The target is an acyl-CoA N-acyltransferase from Vibrio nigripulchritudo.

Target sequence: MKFRLIKPEHDDFRFHCEQLKTAFANAVDPKTEFEEMRDAVQAQRASFYHLSGKGFSVRFVGQVRDKDYFVWALTGKGIIDATLKGIIPTVKACGYESITYGTYRKGMRRILSGLGFQSIQYQREAVATFHRLEV

Starting binder sequence: MKKNWYKVTVKFDDLNPDDREVVKELLPLMFDPELQVKFEEFFKSKGYVVFIDFTLEIGKSPKIKLTFYLKKKADKKTVKKIIKEFVKELKS

The predicted pose of the binder on its target:
């Protein structure tokens, strides 16, 4: 399993951004939300990753929020195993106390619930839902 | 554009005792944009303009691969030395 940091300077940055767009499919304004995320990555306020391996290809954008690691957007193949075997163990190894996922996708909410994440009230007006796990 | 940049690749493996502290201290760099900026600025302070392709492999042990794209030529030993200096700065 391999994490690659996808930087704006990479020749394949646009390609990876296109693959991430499905994370916003159920947002009120998917284009605006995607562009906000992309701008944050370009400004180094967020970090963008391609997590790959046998049976995995997941792209996610995350931010450090004090002792919580926030997964702003995530999509791809093998999300359950990528989260259990890749993202959670690595975030824990870095010393964060929790990981929080934000999602617009109903299927992602079910996955996170099945993995033991708890729903939280992160923003009162958001169409997105938020799910936290103590690590 | 990355025209005329020198490419240097360095690797650190947690299974190698000599690399273990570097792997431990650089692992958060994967996830923290503030540390990523500090790392790039540290190389800039040494006279290098850098672009870094950062890869973490997870298996039985963490392995960190860094590919540096530099405007000024450097060998692997020089790049590794600068990385170890950065790690020492983080711990102080």
């Amino acid at each position: 399993m391999k994490f690659r940091l996808i930087k704006p300077e990479h020749d394949d940055f646009r390609f990876h951004c296109e693959q991430l767009k499905t994370a916003f499919a159920n947002a009120v304004d998917p284009k605006t939300e995607f562009e906000e995320m992309r701008d944050a990555v370009q400004a180094q306020r967020a970090s963008f990753y391609h997590l790959s391996g046998k049976g995995f290809s997941v792209r996610f954008v995350g931010q450090v929020r004090d002792k919580d690691y926030f997964v702003w957007a995530l999509t791809g193949k093998g999300i359950i195993d990528a989260t259990l075997k890749g993202i959670i163990p690595t975030v824990k190894a870095c010393g964060y106390e929790s990981i929080t996922y934000g999602t617009y996708r109903k299927g992602m909410r079910r996955i996170l619930s099945g993995l033991g994440f708890q729903s939280i009230q992160y923003q009162r007006e958001a169409v997105a839902t938020f799910h936290r796990l103590e690590v | 554009m990355k025209k005329n940049w020198y490419k240097v690749t360095v690797k650190f493996d947690d299974l190698n005792p000599d690399d273990r502290e570097v792997v431990k201290e650089l692992l958060p760099l994967m996830f923290d944009p503030e540390l990523q900026v500090k790392f790039e600025e540290f190389f800039k302070s040494k006279g290098y303009v850098v672009f870094i392709d950062f890869t973490l492999e997870i298996g039985k042990s963490p392995k960190i691969k860094l590919t540096f794209y530099l405007k000024k030529k450097a060998d692997k030993k020089t790049v590794k030395k600068i990385i170890k200096e950065f790690v020492k700065e983080l711990k102080s």

All structures and binding outcomes here are computed predictions, not measurements.

A candidate with alanine in place of the binder's Val37 and histidine in place of Glu40 binds better than the starting design: agree or disagree? Disagree; it is predicted to bind worse. Both positions lie in the second helix. Glu40 forms a salt bridge with the target's Lys7 and a hydrogen bond with its Gln44, and histidine keeps neither. Alanine barely reaches Gln44, where valine packs. The lost charge pair is the likelier cost, and the starting design remains our reference.

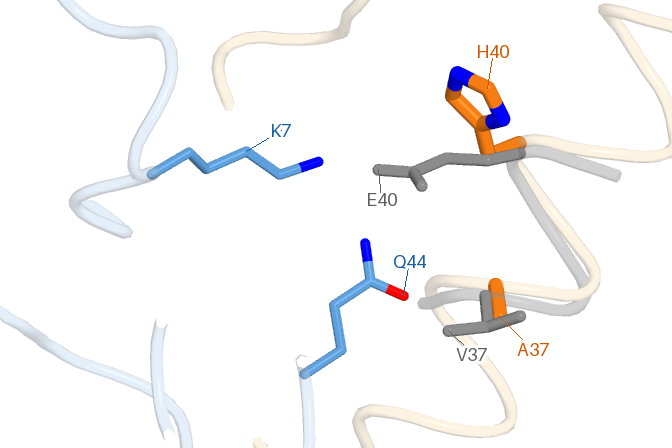
Histidine at 40 and alanine at 37 beside Lys7 and Gln44, with old side chains gray, new ones orange and target residues blue. Here and below, any dashes link polar atoms that lie close in one sampled model; the text counts only contacts that most of the models share.

What happens to affinity with glutamate in place of the binder's Thr55 and valine in place of Ile58? Predicted affinity rises. Thr55, in the second strand, rests against the target's Lys2, while glutamate reaches both Lys2 and Arg4, plausibly a good setting for a negative charge. In the following loop, valine preserves isoleucine's backbone hydrogen bond to the target's Met1 and its contact with Phe3. We cannot divide the credit, and both substitutions enter the reference.

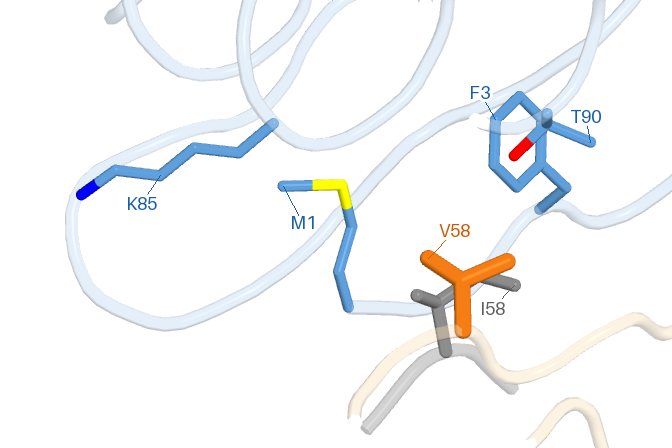
Valine in place of Ile58, with the target's Met1, Phe3, Lys85 and Thr90.

If we put threonine in place of the binder's Asp53 and lysine in place of Pro62, should we expect improvement? No, expect a decline. Position 53, in the second strand, trades a salt bridge with the target's Arg4 for a hydrogen bond to the backbone of Leu5, and the neighboring Ile52 loses a backbone hydrogen bond to the target's Lys7. Loop position 62 has no lasting target contact either way. The trade may be a poor one here, though removing a proline could also matter.

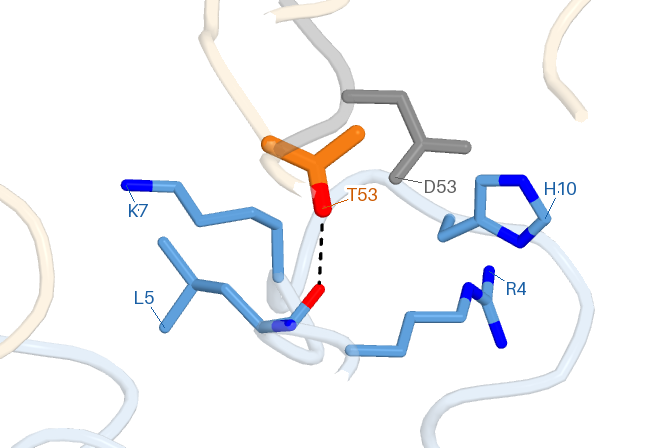
Threonine in place of Asp53, with the target's Arg4, Leu5, Lys7 and His10.

Is it an upgrade to give the binder tyrosine in place of Met1, methionine in place of Asp32, threonine in place of Val37 and threonine in place of Val58? No, it is predicted to be a large downgrade. The binder's first residue loses a backbone hydrogen bond to the target's Asp11, loop position 32 leaves Val64, and position 37 loosens from Gln44. Thr58 adds a hydrogen bond to the target's Met1, but the binder's Phe31, Pro33 and Gln36 lose contacts with Phe3, Ala46 and Ser47, respectively. The losses are too scattered to blame on one substitution.

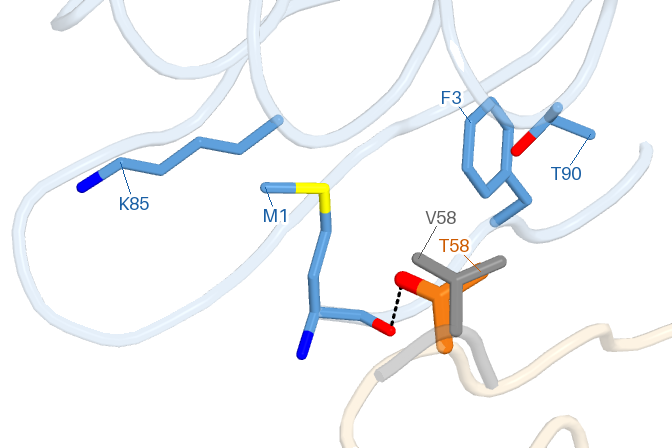
Threonine in place of Val58, with the target's Met1, Phe3, Lys85 and Thr90.

How does binding respond to arginine in place of the binder's Met1, phenylalanine in place of Lys2, asparagine in place of Asp32 and glutamate in place of Lys77? In the prediction it is essentially unchanged. Arg1 gives up the bond to the target's Asp11 and lies against Glu9, while Asn32 keeps aspartate's contact with Val64. Neither Phe2, in the opening loop, nor Glu77, in the third helix, settles on the target. Gains and losses elsewhere appear to cancel, and we keep the reference.

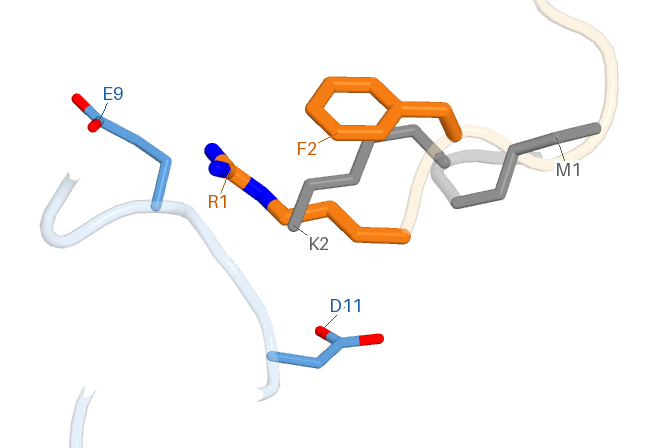
Arginine at 1 and phenylalanine at 2 near the target's Glu9 and Asp11, with the old binder laid onto the new pose.

Is a candidate with asparagine in place of the binder's Phe31 and phenylalanine in place of Gln36 better, worse or the same? Far worse, by prediction. In the reference, Phe31 extends from the first helix into a largely hydrophobic patch of the target: Phe3, Phe60, Tyr69, Thr90, Val91 and Cys94. Gln36, in the second helix, touches the target's Leu5 and hydrogen bonds to Ser47. The candidate has no reliable binding position, so its contacts cannot be read. A small polar amide probably cannot replace that ring, although losing glutamine may contribute.

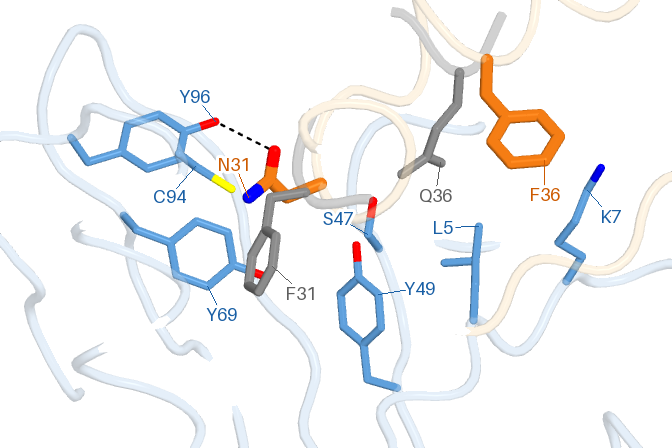
Asparagine at 31 and phenylalanine at 36, with target residues including Leu5, Ser47, Tyr49, Tyr69 and Cys94.

Asparagine in place of the binder's Asp32, together with serine in place of Val37, beats the reference: agree or disagree? Disagree; predicted binding is about equal. Asparagine again sits against the target's Val64, suggesting that the charge at 32 is dispensable. Serine only grazes Gln44, yet little seems lost. That points further toward Glu40 as the costly change in our first candidate.

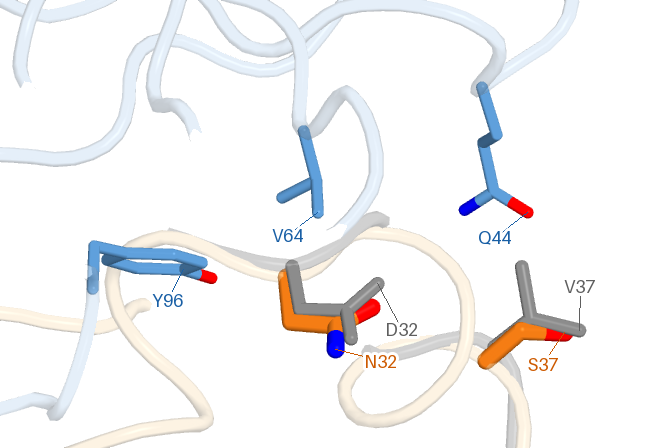
Asparagine at 32 and serine at 37, with the target's Gln44, Val64 and Tyr96.

What becomes of affinity with isoleucine in place of the binder's Leu27 and proline in place of Val58? It rises in the prediction. Leu27, in the first helix, packs against the target's Ala93 and Cys94, whereas isoleucine just brushes Thr90 and Cys94. Proline, which has no backbone NH, loses the hydrogen bond to the target's Met1 but nestles against Met1 and Phe3. Meanwhile the binder's Met30 gains contact with Arg4, Leu5 and Tyr49. Better seating of Met30 or a stiffer loop might explain the gain, and both substitutions join the reference.

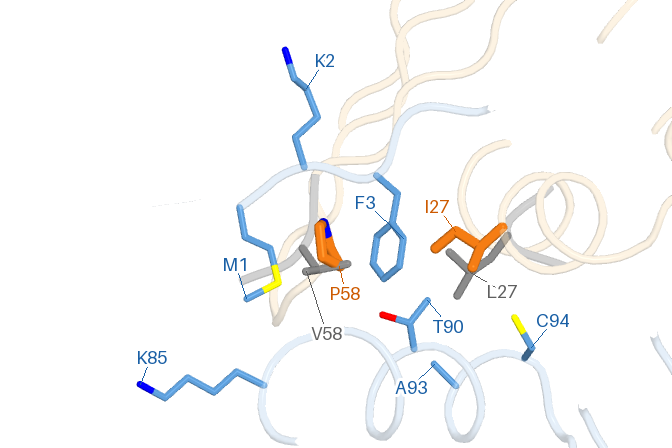
Proline at 58 and isoleucine at 27, with target residues including Met1, Phe3, Thr90, Ala93 and Cys94.

Should we expect improvement from isoleucine in place of the binder's Pro28, asparagine in place of Asp32, glutamine in place of Lys38 and threonine in place of Asp53? Yes, improvement is expected. Ile28 packs against the target's Cys94, which proline hardly reaches, and may also suit the first helix better. Asn32 stays on Val64, and Gln38, in the second helix, has no stable target contact. Position 53 moves from His10 to Lys7. In this reference Asp53 already lacks its salt bridge, which may be why threonine is now tolerated. The binder's Phe31 also gains a backbone hydrogen bond with the target's Tyr96, and the binder's Tyr69 bonds to the target's His10. All four substitutions are carried forward as a group.

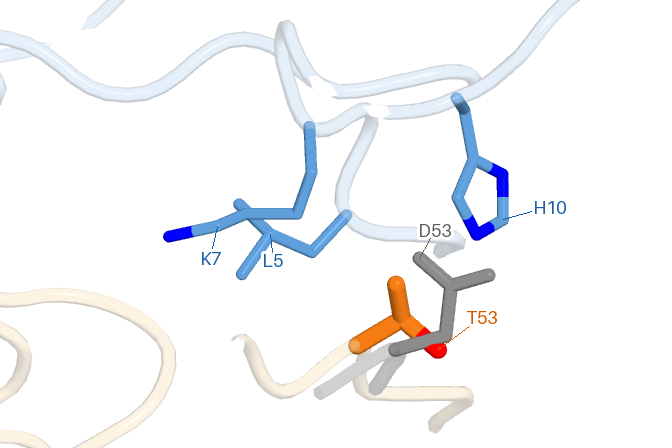
Threonine in place of Asp53, with the target's Leu5, Lys7 and His10.

Does tyrosine in place of the binder's Phe31, with alanine in place of Asn32, make an upgrade? No, the model gives a large downgrade. Tyrosine occupies much the same patch and adds the target's Val91, but loses Tyr49 and the backbone bond to Tyr96. Alanine scarcely touches Val64. A hydroxyl may be hard to accommodate in this hydrophobic site, though the shortened neighbor could share the blame.

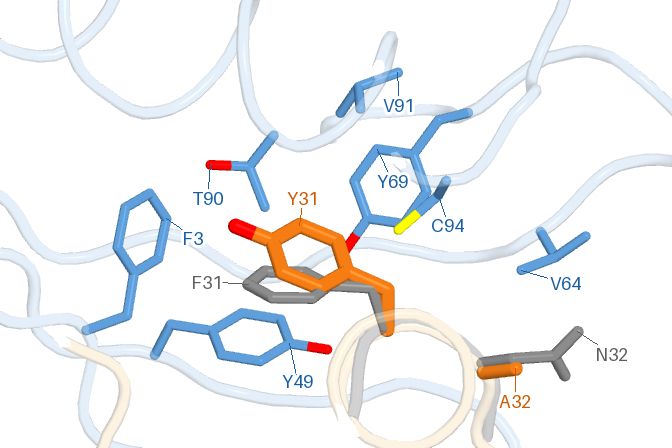
Tyrosine at 31 and alanine at 32, with target residues including Phe3, Tyr49, Val64, Tyr69 and Cys94.

What is the effect of histidine in place of the binder's Lys2, isoleucine in place of Asn32, glutamine in place of Phe54 and leucine in place of Glu55? Predicted binding is severely impaired. In the reference, Phe54 packs on the target's Leu5 and pairs with it backbone to backbone, Glu55 forms a salt bridge with the target's Lys2, and Asn32 touches Val64. The binder's own Lys2 has no steady partner. The candidate finds no convincing placement, plausibly because the second strand loses both a hydrophobic anchor and a complementary charge.

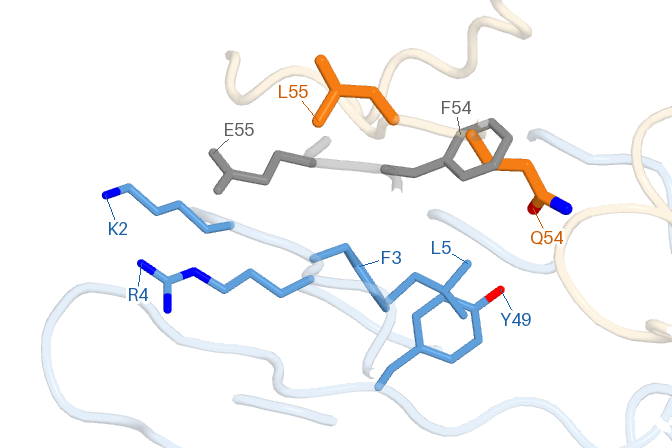
Leucine at 55 and glutamine at 54, with the target's Lys2, Phe3, Arg4, Leu5 and Tyr49.

With tryptophan in place of the binder's Ile27 and leucine in place of Val37, is binding better, worse or the same? It is computed to be worse. Tryptophan packs against the target's Thr90 and Ala93, where isoleucine only skims Thr90 and Cys94, and leucine keeps valine's contact with Gln44. These contacts do not explain the decline, but they show that a closer touch need not help.

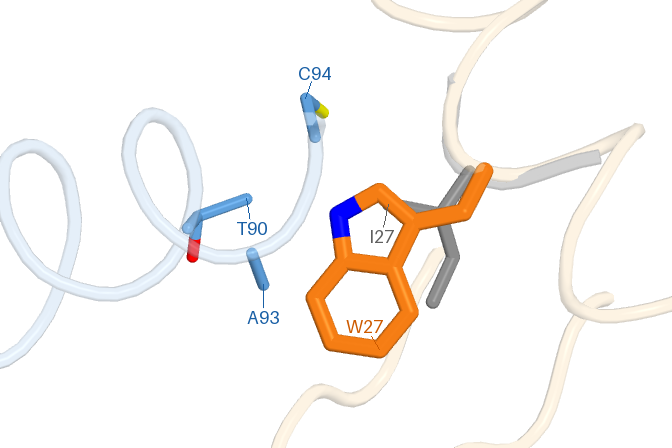
Tryptophan in place of Ile27, with the target's Thr90, Ala93 and Cys94.

The binder improves with arginine in place of Lys2, histidine in place of Met30, histidine in place of Phe51 and methionine in place of Phe54: agree or disagree? Disagree; the prediction is weaker binding. His30, in the first helix, gains a hydrogen bond to the backbone of the target's Phe3 and swaps contact with Arg4 for Leu5. His51, in the second strand, bonds to Glu9 but leaves Lys7. Met54 keeps the backbone pairing with Leu5 without packing against it, and Arg2 stays unengaged. The binder's Phe31 also loses Cys94 and Tyr96. The new hydrogen bonds apparently do not repay the lost packing.

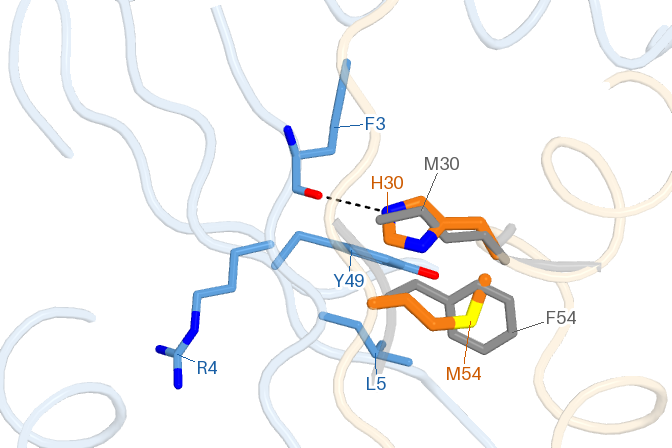
Histidine at 30 and methionine at 54, with the target's Phe3, Arg4, Leu5 and Tyr49.

Where does affinity go with serine in place of the binder's Ile27 and valine in place of Phe31? Predicted affinity falls sharply. Serine loses isoleucine's light contact, and valine retains only the target's Cys94 from the ring's many partners. The binder shifts, bringing its Leu29 against the target's Phe60, Thr90 and Val91 and pulling its Met30 off Phe3, Arg4 and Tyr49. Valine seems too small to fill the site, so being hydrophobic is probably not enough.

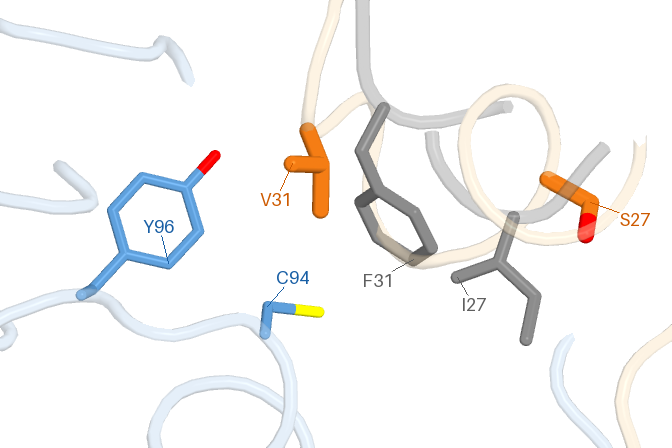
Valine at 31 and serine at 27 near the target's Cys94 and Tyr96, with the old binder laid onto the new pose.

Would we expect a gain from aspartate in place of the binder's Lys2, threonine in place of Glu40, tyrosine in place of Phe51 and isoleucine in place of Leu56? No, a decline is expected. Thr40 loses both the salt bridge to the target's Lys7 and the hydrogen bond to Gln44. Tyr51 keeps Lys7 and Glu9 and adds His10, Ile56 preserves the second strand's pairing and packing with Phe3, and Asp2 finds no partner. Once again, losing Glu40 is the most plausible cause.

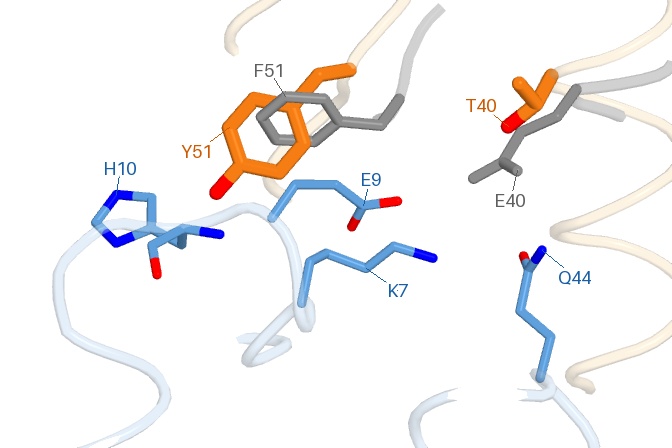
Tyrosine at 51 and threonine at 40, with the target's Lys7, Glu9, His10 and Gln44.

Is glycine in place of the binder's Pro33, with aspartate in place of Glu55, an upgrade? No, it is more of a sidegrade in the model. Position 33, in the second helix, gives up packing on the target's Arg45 and Ala46 and just grazes Gln44 and Ser47. Asp55 still lies against the target's Lys2 and Arg4, with the salt bridge moving from the first to the second. Charge at 55 seems to matter more than length, and the reference stands.

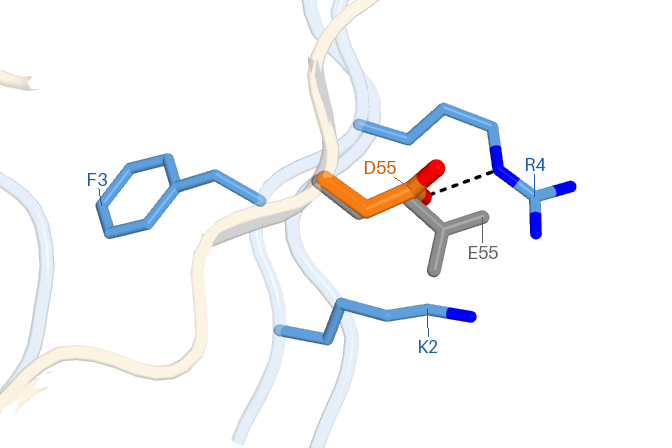
Aspartate in place of Glu55, with the target's Lys2, Phe3 and Arg4.

What do phenylalanine in place of the binder's Leu56 and glycine in place of Glu57 do to binding? They are predicted to impair it. Phe56 keeps leucine's pairing and packing with the target's Phe3 and adds Thr90, but the binder's Phe31 loses the target's Tyr69. Position 57 hardly touches the target's Met1 either way. The larger ring may crowd Phe31, or glycine may loosen the strand.

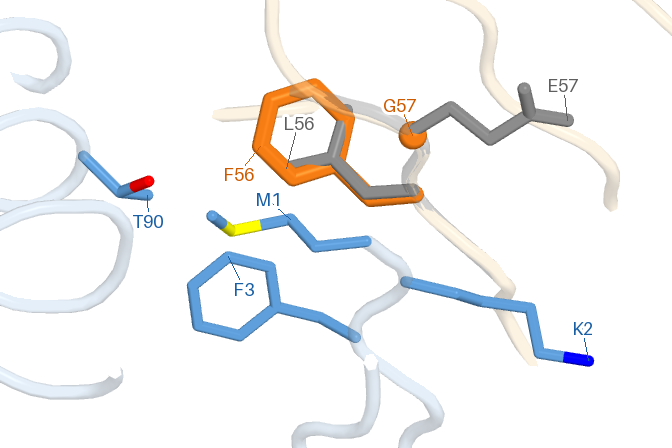
Phenylalanine at 56 and glycine at 57, with the target's Met1, Lys2, Phe3 and Thr90.

The best design overall is the reference carrying Ile27, Ile28, Asn32, Gln38, Thr53, Glu55 and Pro58. It is predicted to bind far better than the starting design, with a confidently modelled interface.

Final sequence: MKKNWYKVTVKFDDLNPDDREVVKELIILMFNPELQVQFEEFFKSKGYVVFITFELEPGKSPKIKLTFYLKKKADKKTVKKIIKEFVKELKS

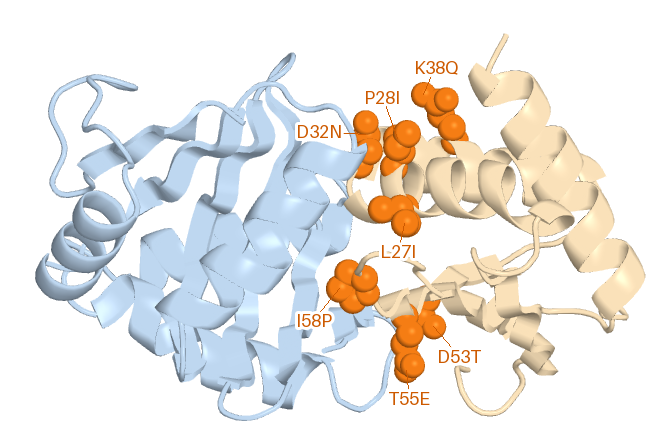
The whole final complex, with the target pale blue, the binder pale orange and side chains that differ from the start as orange spheres.

So what does this target want? The predictions favor phenylalanine at binder position 31, filling the patch around the target's Phe3, Tyr49, Tyr69, Thr90 and Cys94, flanked by the hydrophobic Met30 and Ile28. They favor a strand whose Phe54 and Leu56 pair with and pack against the target's Leu5 and Phe3, followed by Pro58 against its Met1. They also favor acidic side chains facing the target's basic ones: glutamate at 40 for Lys7, and glutamate or aspartate at 55 for Lys2 and Arg4. Binder positions 33 and 37 appear more forgiving, and 32 accepts aspartate or asparagine.

The predictions discourage shrinking Phe31 or making it polar, removing Glu40, trading hydrophobic packing at 30 and 54 for polar contacts, and adding bulk at 27 or 56. Since every candidate combines substitutions, each of these preferences is an inference.